# Changing an antibody's interface with a histidine phosphatase family protein

Target, a histidine phosphatase family protein from Sphingobacteriaceae: MKRIQLITFLLISWTLMSGASPTADSRLPDRPVKDILANDLTIVIMRHAEKPASGDNLSCKGFNRSLQLPAVLRKKFGVPNYVYVPAPATGKETKSGRMIQTVWPLATKYNLTINTSYEVKDAEDLVKNVKTKKGTVLVVWEHDAISDIIKKLGVKGGLKWPGSDYDGLWVVTIRNGKTTFSKSTQGLNPSANCAF

Starting antibody Fv, with heavy and light chains each numbered sequentially: VH: EVQLQQSGAELVRPGALVKLSCKASGFTFTDYAIHWVKQRPEQGLEWIGRIYPDDGEKIYDPKFQGKASITADTSSNTAYLQLSSLTSEDTAVYYCARALSRRYPNALGYWGQGTSVTVSS VL: DIQMTQSPASLSVSVGETVTITCRASENIYGNLAWYQQKQGKSPQLLVYAADDLVDGVPSRFSGSGSGTQYSLKINSLQSEDFGNYYCQHMMLDQIITFGGGTKLEIK

Computed backbone of the complex, before any changes:
């Protein structure tokens, strides 16, 4: 009963939003919001923010980038509906921590759930899950693995993320099974200052 | 309804400066880039640049660097194109355009009616 | 900069015929292509975005196609209101936007 009520509430909410679509501010085409969300999936892929010379955390520059990231993403794409980072290691030391650290200000500001169900090399399973979503998906990943993710999304051309690039955004849009791809940037050059 | 209402025709002399306006209505002005496009008589379309009114970020085609200045006023929902040091090459119709959506910021879905600028001595 | 090469520059055709206009990008644009129609004395109007998505209200006799560097606009069963100028444009993010040179579609 409680699970059925939750499903019914969600369906009612979607119906109400569709019914109000003529007056809602939307960045989508002239269709009702429900139809647009059902037909469009935007996947924003980026590398984790700047790393120090050694260690598993962000550098101070990287952390300053993470603090500026929410405004950039909201401006360019709106608040992401879904956020994916690789599973961080648990135990004695944090491993793969830079990806989740990159999105923590965003997730905190908008109270977003972070999906950590996939490891760095799980591009196929990640993409399979991401393709079930609608709206805007943010993927923050290790740069060496981004090529596999892009390839699994159907982007051809053998793209490789440059090893020195922390400002790039790779944007994949899927509509009715058809894929477009563009490169964008965050447009950020954050301070390396550790005065947060 | 999305509307872009442009200012009226301009007849100006060489070397002068002109400021064209594009008043937006029917949408949240700060949510979309505003583009400017030039079309000389019997010629094709040339992209001049764009501005995001939210923070004033802008990009120009290098051919218009120093010629064009794009600004936006969020209190009046108006974008502006300023053209300086006018020559006969600047005689054209100038369009403002808004992105189709935030997902397709470079598909120009909504266009103003155009402003004719004539530069003559 | 991404250069767009559009052909042909002009076409003279009769009502009811099928026409194809082509557009080539200087590099892969990954389906990021728009098509515009401009009738004499009017503003351009967006017909197609993302290579093959029609704007609502555009007649179904218009269709876009292509991938990589090669793209086409096809008009089936041409109508008298379809004559005018057609432009392609790449939609790549954070790039200088460029248009094709245009195609003038005239009645024969």
């Amino acid at each position: 009963m409680k699970r059925i009520q939750l499903i019914t509430f969600l369906l009612i909410s979607w119906t109400l939003m569709s019914g109000a679509s003529p007056t809602a501010d939307s960045r989508l085409p002239d269709r009702p919001v429900k139809d647009i969300l059902a037909n469009d999936l935007t996947i924003v892929i980026m590398r984790h923010a700047e790393k120090p010379a050694s260690g598993d955390n962000l550098s101070c520059k990287g952390f300053n980038r993470s603090l500026q990231l929410p405004a950039v993403l909201r401006k360019k794409f709106g608040v992401p509906n879904y956020v994916y980072v690789p599973a961080p290691a648990t135990g004695k030391e944090t491993k793969s921590g830079r990806m989740i650290q990159t999105v923590w200000p965003l997730a905190t500001k908008y109270n977003l759930t972070i999906n950590t169900s996939y490891e760095v090399k799980d591009a196929e399973d990640l993409v399979k899950n991401v393709k079930t979503k609608k709206g805007t998906v943010l993927v923050v990943w290790e740069h060496d693995a981004i090529s596999d993710i892009i390839k699994k999304l159907g982007v051809k051309g053998g793209l490789k993320w440059p090893g020195s690039d922390y400002d790039g955004l790779w944007v994949v849009t899927i509509r009715n099974g058809k894929t477009t791809f563009s490169k964008s940037t965050q447009g950020l050059n954050p301070s390396a200052n550790c005065a947060f | 309804e999305v509307q872009l209402q442009q200012s009226g025709a301009e007849l100006v002399r060489p070397g002068a400066l002109v400021k064209l306006s594009c008043k937006a209505s029917g949408f949240t002005f700060t949510d979309y880039a505003i583009h400017w496009v030039k079309q000389r008589p019997e010629q094709g379309l040339e992209w001049i640049g764009r501005i995001y009114p939210d923070d004033g970020e802008k990009i120009y085609d290098p051919k218009f660097q120093g010629k064009a200045s794009i600004t936006a006023d969020t209190s009046s929902n108006t974008a502006y194109l300023q053209l300086s040091s006018l020559t006969s090459e600047d005689t054209a119709v100038y369009y403002c355009a808004r992105a189709l959506s935030r997902r397709y910021p470079n598909a120009l879905g909504y266009w103003g009616q155009g402003t004719s600028v004539t530069v003559s001595s | 900069d991404i250069q767009m090469t559009q052909s042909p520059a002009s076409l003279s055709v009769s009502v009811g015929e099928t026409v194809t206009i082509t557009c080539r990008a200087s590099e892969n644009i990954y389906g990021n292509l728009a098509w515009y129609q401009q009738k004499q004395g009017k503003s351009p109007q967006l017909l197609v975005y993302a290579a093959d998505d029609l704007v609502d209200g555009v007649p179904s006799r218009f269709s876009g196609s292509g991938s990589g560097t090669q793209y086409s606009l096809k008009i089936n069963s041409l109508q008298s209101e379809d004559f005018g100028n057609y432009y392609c444009q790449h939609m790549m993010l954070d790039q200088i936007i460029t248009f094709g040179g245009g195609t003038k579609l005239e009645i024969k």

All structures were computed, and effects on binding were predicted from them rather than measured.

Round 1. Heavy Y32W was paired with light D94H. Heavy Y32 had no consistent target contact, whereas light D94, in CDR-L3, formed a salt bridge with target K76 and hydrogen bonds to S184 and the T185 backbone. The variant's predicted binding was far weaker than that of the starting design. No reliable pose emerged. Losing the aspartate's polar contacts was the likelier cause, although the two changes were not separated.

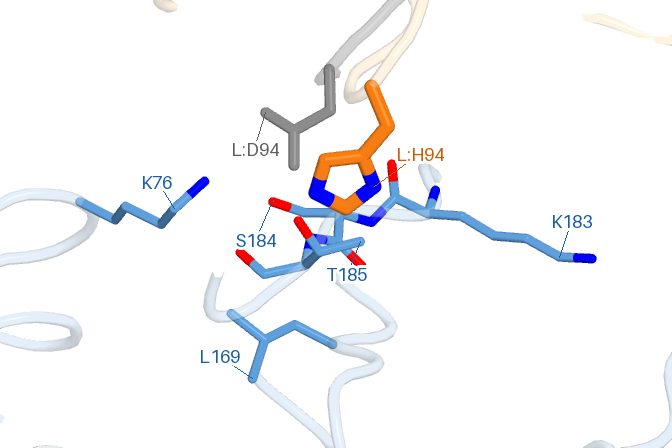
Light D94H overlaid on the earlier pose near target K76, S184 and T185, with the old side chain gray, the new one orange and target residues blue. These views use one predicted model apiece and draw its polar contacts as dashes; the description keeps to bonds found in a majority of the models.

Round 2. Light L93I altered a CDR-L3 leucine that rested against target V171, S182 and S184 and made a backbone hydrogen bond to S182. Against the starting design, the variant lost heavily on predicted affinity. It could not be placed with confidence. Isoleucine matches leucine in size but branches next to the backbone, so shape probably mattered here.

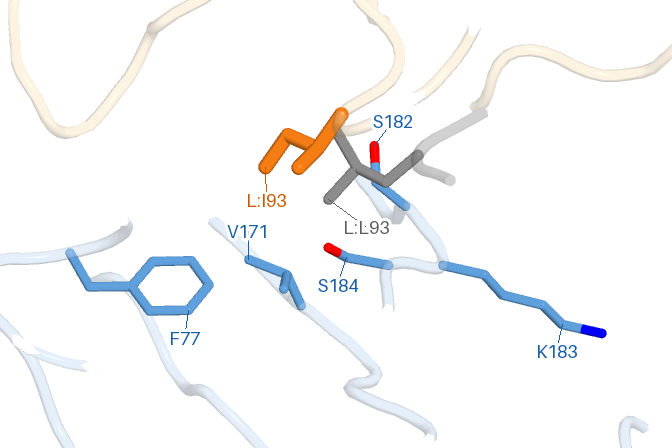
Light L93I beside target V171, S182 and S184.

Round 3. Light D94K reversed the charge of the residue that paired with target K76. The variant's modelled binding fell far short of the starting design's. Its position on the target was uncertain. A lysine facing another lysine would plausibly turn attraction into repulsion, and it could not accept hydrogen bonds as the aspartate side chain did.

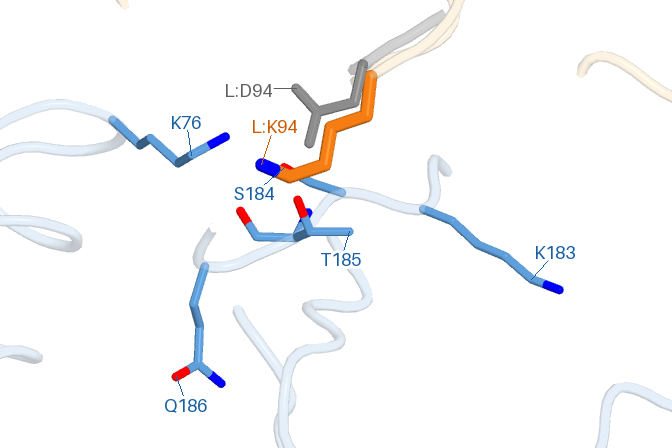
Light D94K overlaid on the earlier pose near target K76, S184 and T185.

Round 4. Heavy A99G and R102L both lay in CDR-H3, where A99 had no regular target contact and R102 only grazed target K76. With these changes, predicted affinity fell sharply. No dependable pose remained, and the sparse original contacts did not explain why. Glycine may have loosened the loop, or leucine may have suited the site less well than a charged residue.

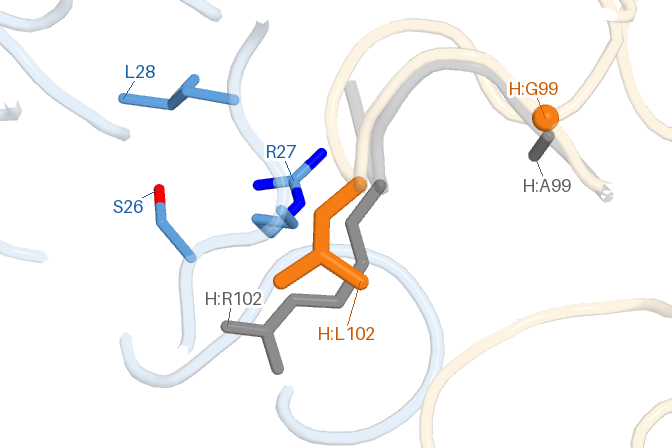
Heavy R102L and A99G overlaid on the earlier pose, with target S26, R27 and L28.

Round 5. Heavy Y32N accompanied light Y30E. The heavy tyrosine lacked a steady partner, but light Y30, in CDR-L1, lay against target V155 and F181 and bonded to F181 backbone to backbone. The computed effect was to lower affinity greatly, leaving the starting design as the current lead. The complex had no well-defined arrangement. Exchanging an aromatic ring for a charge beside a hydrophobic patch was a likely cost, though the heavy change may have contributed.

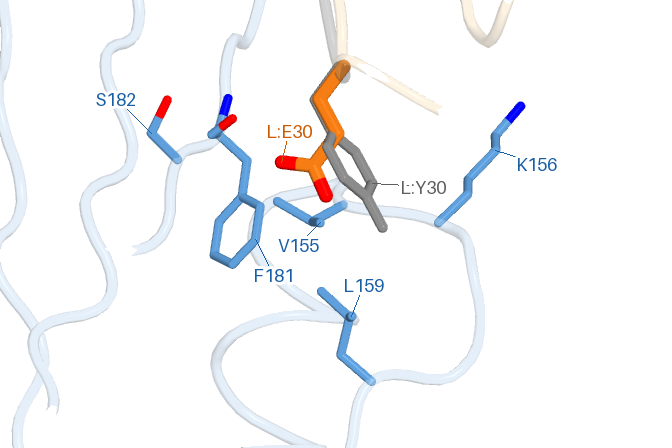
Light Y30E overlaid on the earlier pose near target V155, L159 and F181.

Round 6. Heavy R103I was combined with light M92L. Heavy R103, in CDR-H3, packed against target D40 and G135 and hydrogen-bonded to T42 and the G135 backbone; light M92 only brushed target F181 and S182. This variant's predicted binding was stronger than that of the current lead, which it replaced. In a shifted pose, heavy I103 touched target D40 and light L92 settled against target S182. Heavy R102 gained a backbone hydrogen bond to target D35, while light N32 lost its bond to target S182. Less flexible side chains may have packed at lower cost, but neither change could be credited alone.

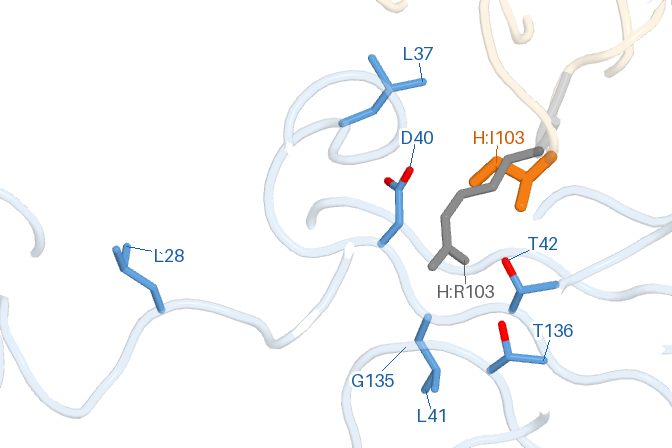
Heavy R103I among target L37, D40, T42 and G135.

Round 7. Light L92M restored the methionine, and light D94N removed a charge. In the current lead, L92 contacted target S182, while D94 lay against target K183 and shared a backbone hydrogen bond with it. Against that lead, the variant lost by a wide margin on predicted affinity. No trustworthy pose was found. Since the starting design had accommodated methionine, suspicion fell mainly on the loss of negative charge near the target's lysines.

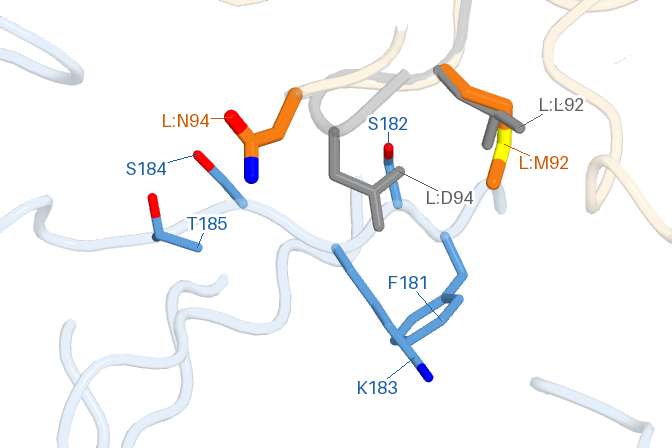
Light D94N and L92M overlaid on the earlier pose along target F181 to T185.

Round 8. Heavy S101Y enlarged a CDR-H3 residue that skimmed target K34, D35 and L37, and light D94E lengthened the acid beside target K183. The variant's modelled binding greatly underperformed that of the current lead. Its contacts could not be assigned reliably. Keeping the charge was not enough in this pair: glutamate may have been too long, the tyrosine too bulky, or both.

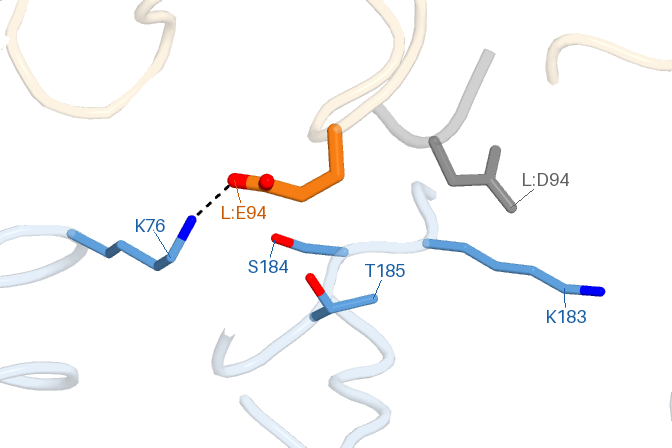
Light D94E near target K76, K183, S184 and T185.

Round 9. Heavy I103N came with light Q95S. The isoleucine had packed against target D40, and the glutamine had no persistent contact. With these changes, predicted affinity fell. The pose moved, heavy N103 made only glancing contact with target D40 and T42, and heavy R102 lost its bond to target D35. Light S95 remained unengaged, which suggested that the loss of nonpolar packing at heavy 103 mattered more.

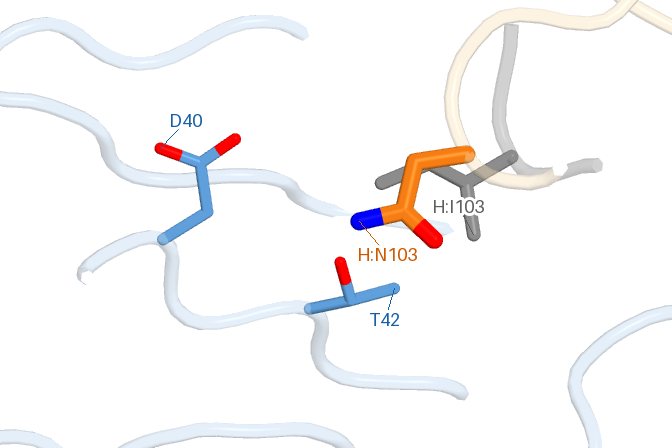
Heavy I103N near target D40 and T42, with the earlier binder overlaid on the new pose.

Round 10. Light A50I enlarged a CDR-L2 residue that scarcely reached target T180, and light L92I reshaped the one resting on target S182. The computed effect was to leave affinity about the same, so the current lead stayed. Light I50 packed against target R175 and T180, and light N32 regained its bond to target S182. However, light I92 only brushed the target, and heavy R102 lost its bond to target D35 as the pose shifted. Gains and losses may have cancelled.

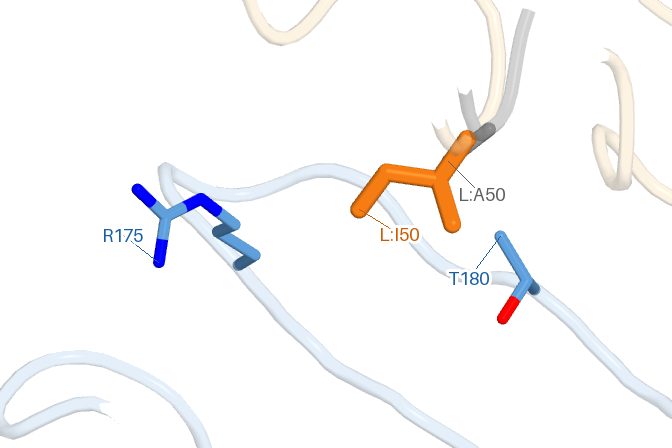
Light A50I beside target R175 and T180.

Round 11. Light L93V shortened the leucine lying against target V171, S182 and S184. This variant's predicted binding was far weaker than that of the current lead. It adopted no convincing pose. Valine shares isoleucine's branch at the beta carbon, so this result and round 2 suggested that the site disfavored bulk close to the backbone and needed packing farther out.

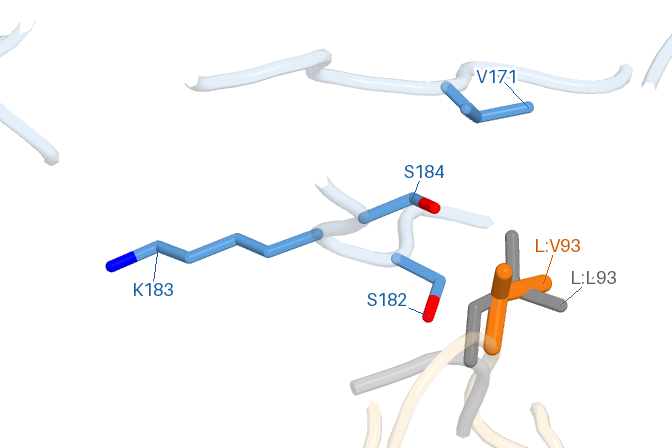
Light L93V overlaid on the earlier pose near target V171, S182 and S184.

Round 12. Heavy A107L enlarged a CDR-H3 residue with no consistent target contact. Against the current lead, the variant won on predicted affinity and was carried forward. The leucine found no steady partner either. The pose shifted, bringing heavy R102 near the like-charged target R74, while heavy D55 and light D53 lost packing against target K75 and R175, respectively. These contacts did not explain the gain; an indirect effect on loop shape was possible.

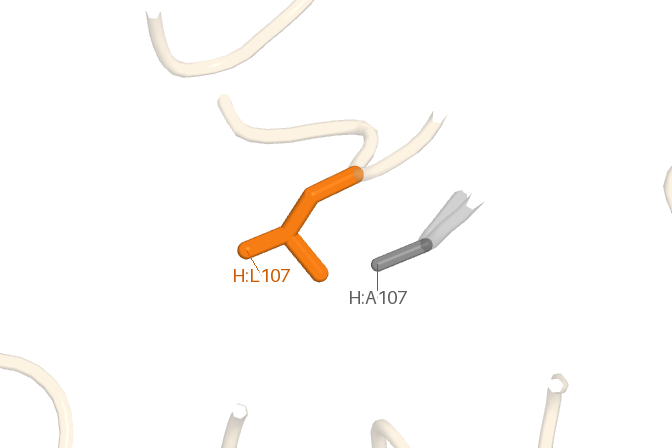
Heavy A107L, with no target residue close enough to be drawn.

Round 13. Heavy T30M was joined by heavy E57Y. T30, in CDR-H1, lightly touched target Q5, and E57, in CDR-H2, formed a salt bridge with target K75. With this pair, the expected affinity dropped. In the altered pose, heavy M30 had no stable contact, heavy Y57 merely grazed target K75, and light D94 lost a hydrogen bond to target T185. The missing salt bridge was the most direct explanation, though it was not tested alone.

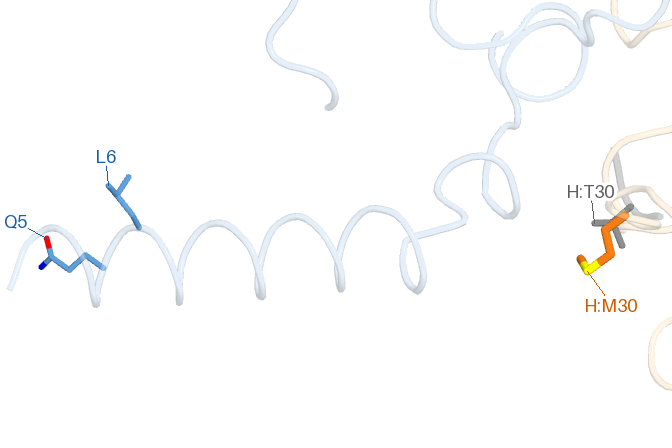
Heavy T30M near target Q5 and L6.

Round 14. Heavy S101I and G109D both changed CDR-H3, where S101 made faint contact with target V33 and L37 and G109 had no lasting contact. The computed effect was to raise affinity, and the variant became the current lead. After a shift in pose, heavy I101 just reached target K75 and K76, and heavy D109 remained unengaged. Light D52 lost packing against target K178, and light D94 lost a hydrogen bond to target T185. The contacts offered no clear reason for the gain. An aspartate at the base of CDR-H3 often pairs with an arginine such as heavy R98, so the loop may have been steadied.

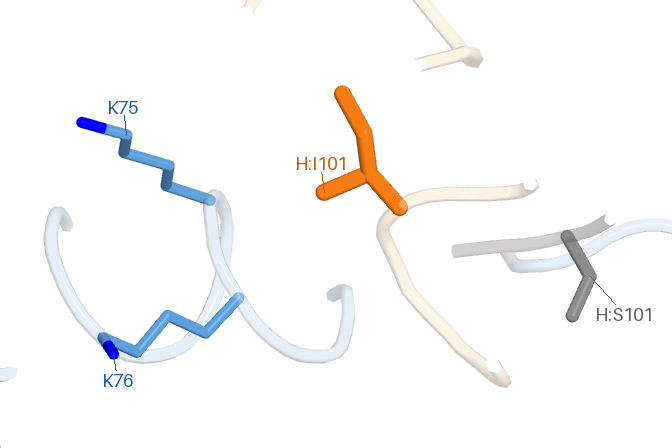
Heavy S101I near target K75 and K76, with the earlier binder overlaid on the new pose.

Round 15. Heavy R102S was paired with light L93K. The arginine now packed against target F77 and G78 and hydrogen-bonded to the R74 backbone, despite the nearby like charge; the leucine still covered target V171, S182 and S184. Together, the changes lowered predicted affinity steeply. No pose could be assigned with confidence. Removing the arginine's contacts or burying a charge against target V171 could each have been responsible.

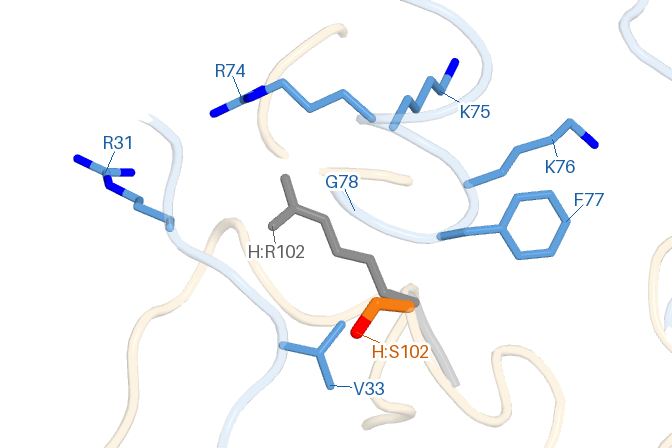
Heavy R102S overlaid on the earlier pose near target R74, F77 and G78.

Round 16. Light D56R changed a CDR-L2 residue with no regular target contact, and light L93Y replaced the leucine on target V171, S182 and S184. The variant's predicted binding was about on par with that of the current lead, which was retained. In a shifted pose, light R56 packed against target R31 and formed a salt bridge with D35, and light D52 regained packing against target K178. Light Y93 kept the leucine's contacts and also reached target F77. Tyrosine, uncharged and unbranched at the beta carbon, apparently fitted, although the added contacts brought no clear gain.

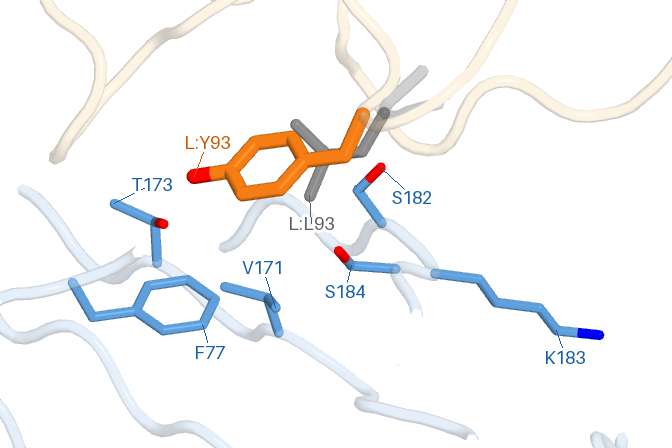
Light L93Y among target F77, V171, S182 and S184.

The best design came from round 14 and carried heavy S101I, R103I, A107L and G109D with light M92L. Its interface was modelled with confidence, and its predicted binding was far stronger than that of the starting design.

Final sequence: VH: EVQLQQSGAELVRPGALVKLSCKASGFTFTDYAIHWVKQRPEQGLEWIGRIYPDDGEKIYDPKFQGKASITADTSSNTAYLQLSSLTSEDTAVYYCARALIRIYPNLLDYWGQGTSVTVSS VL: DIQMTQSPASLSVSVGETVTITCRASENIYGNLAWYQQKQGKSPQLLVYAADDLVDGVPSRFSGSGSGTQYSLKINSLQSEDFGNYYCQHMLLDQIITFGGGTKLEIK

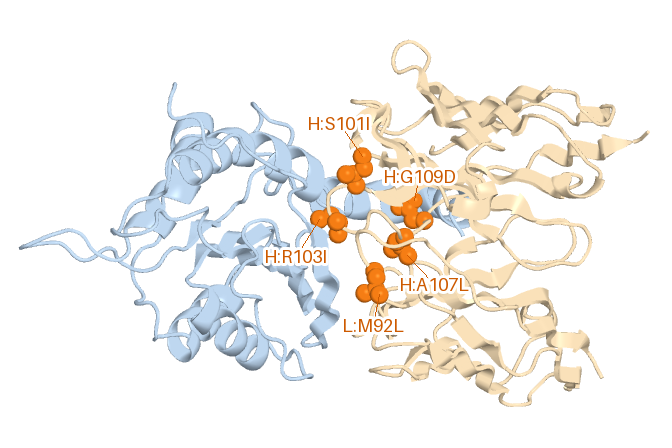
The final complex, with the target pale blue, the binder pale orange and side chains that differ from the start as orange spheres.

The predictions favored a binder that held the target's F181 to T185 strand through its light chain. That meant an aromatic light Y30 against target V155, L159 and F181, light N32 bonded to the F181 backbone, and leucines at light 92 and 93. Tyrosine was tolerated at light 93 alongside another change, whereas beta-branched residues, and probably lysine, were best avoided. Light 94 favored aspartate, facing target K76, S184 and T185; every variant that replaced it fared far worse, although only lysine was tried alone.

Around that core, the predictions favored acids opposite basic residues: heavy D55 and E57 at target K75, light D52 at target K178, and light D53 at target R175. Of these, only E57 was varied. In CDR-H3 they favored arginine at heavy 102, a nonpolar heavy 103 near target L37, leucine at heavy 107, and heavy I101 together with D109. The last three made little or no target contact and may have helped by shaping the loop.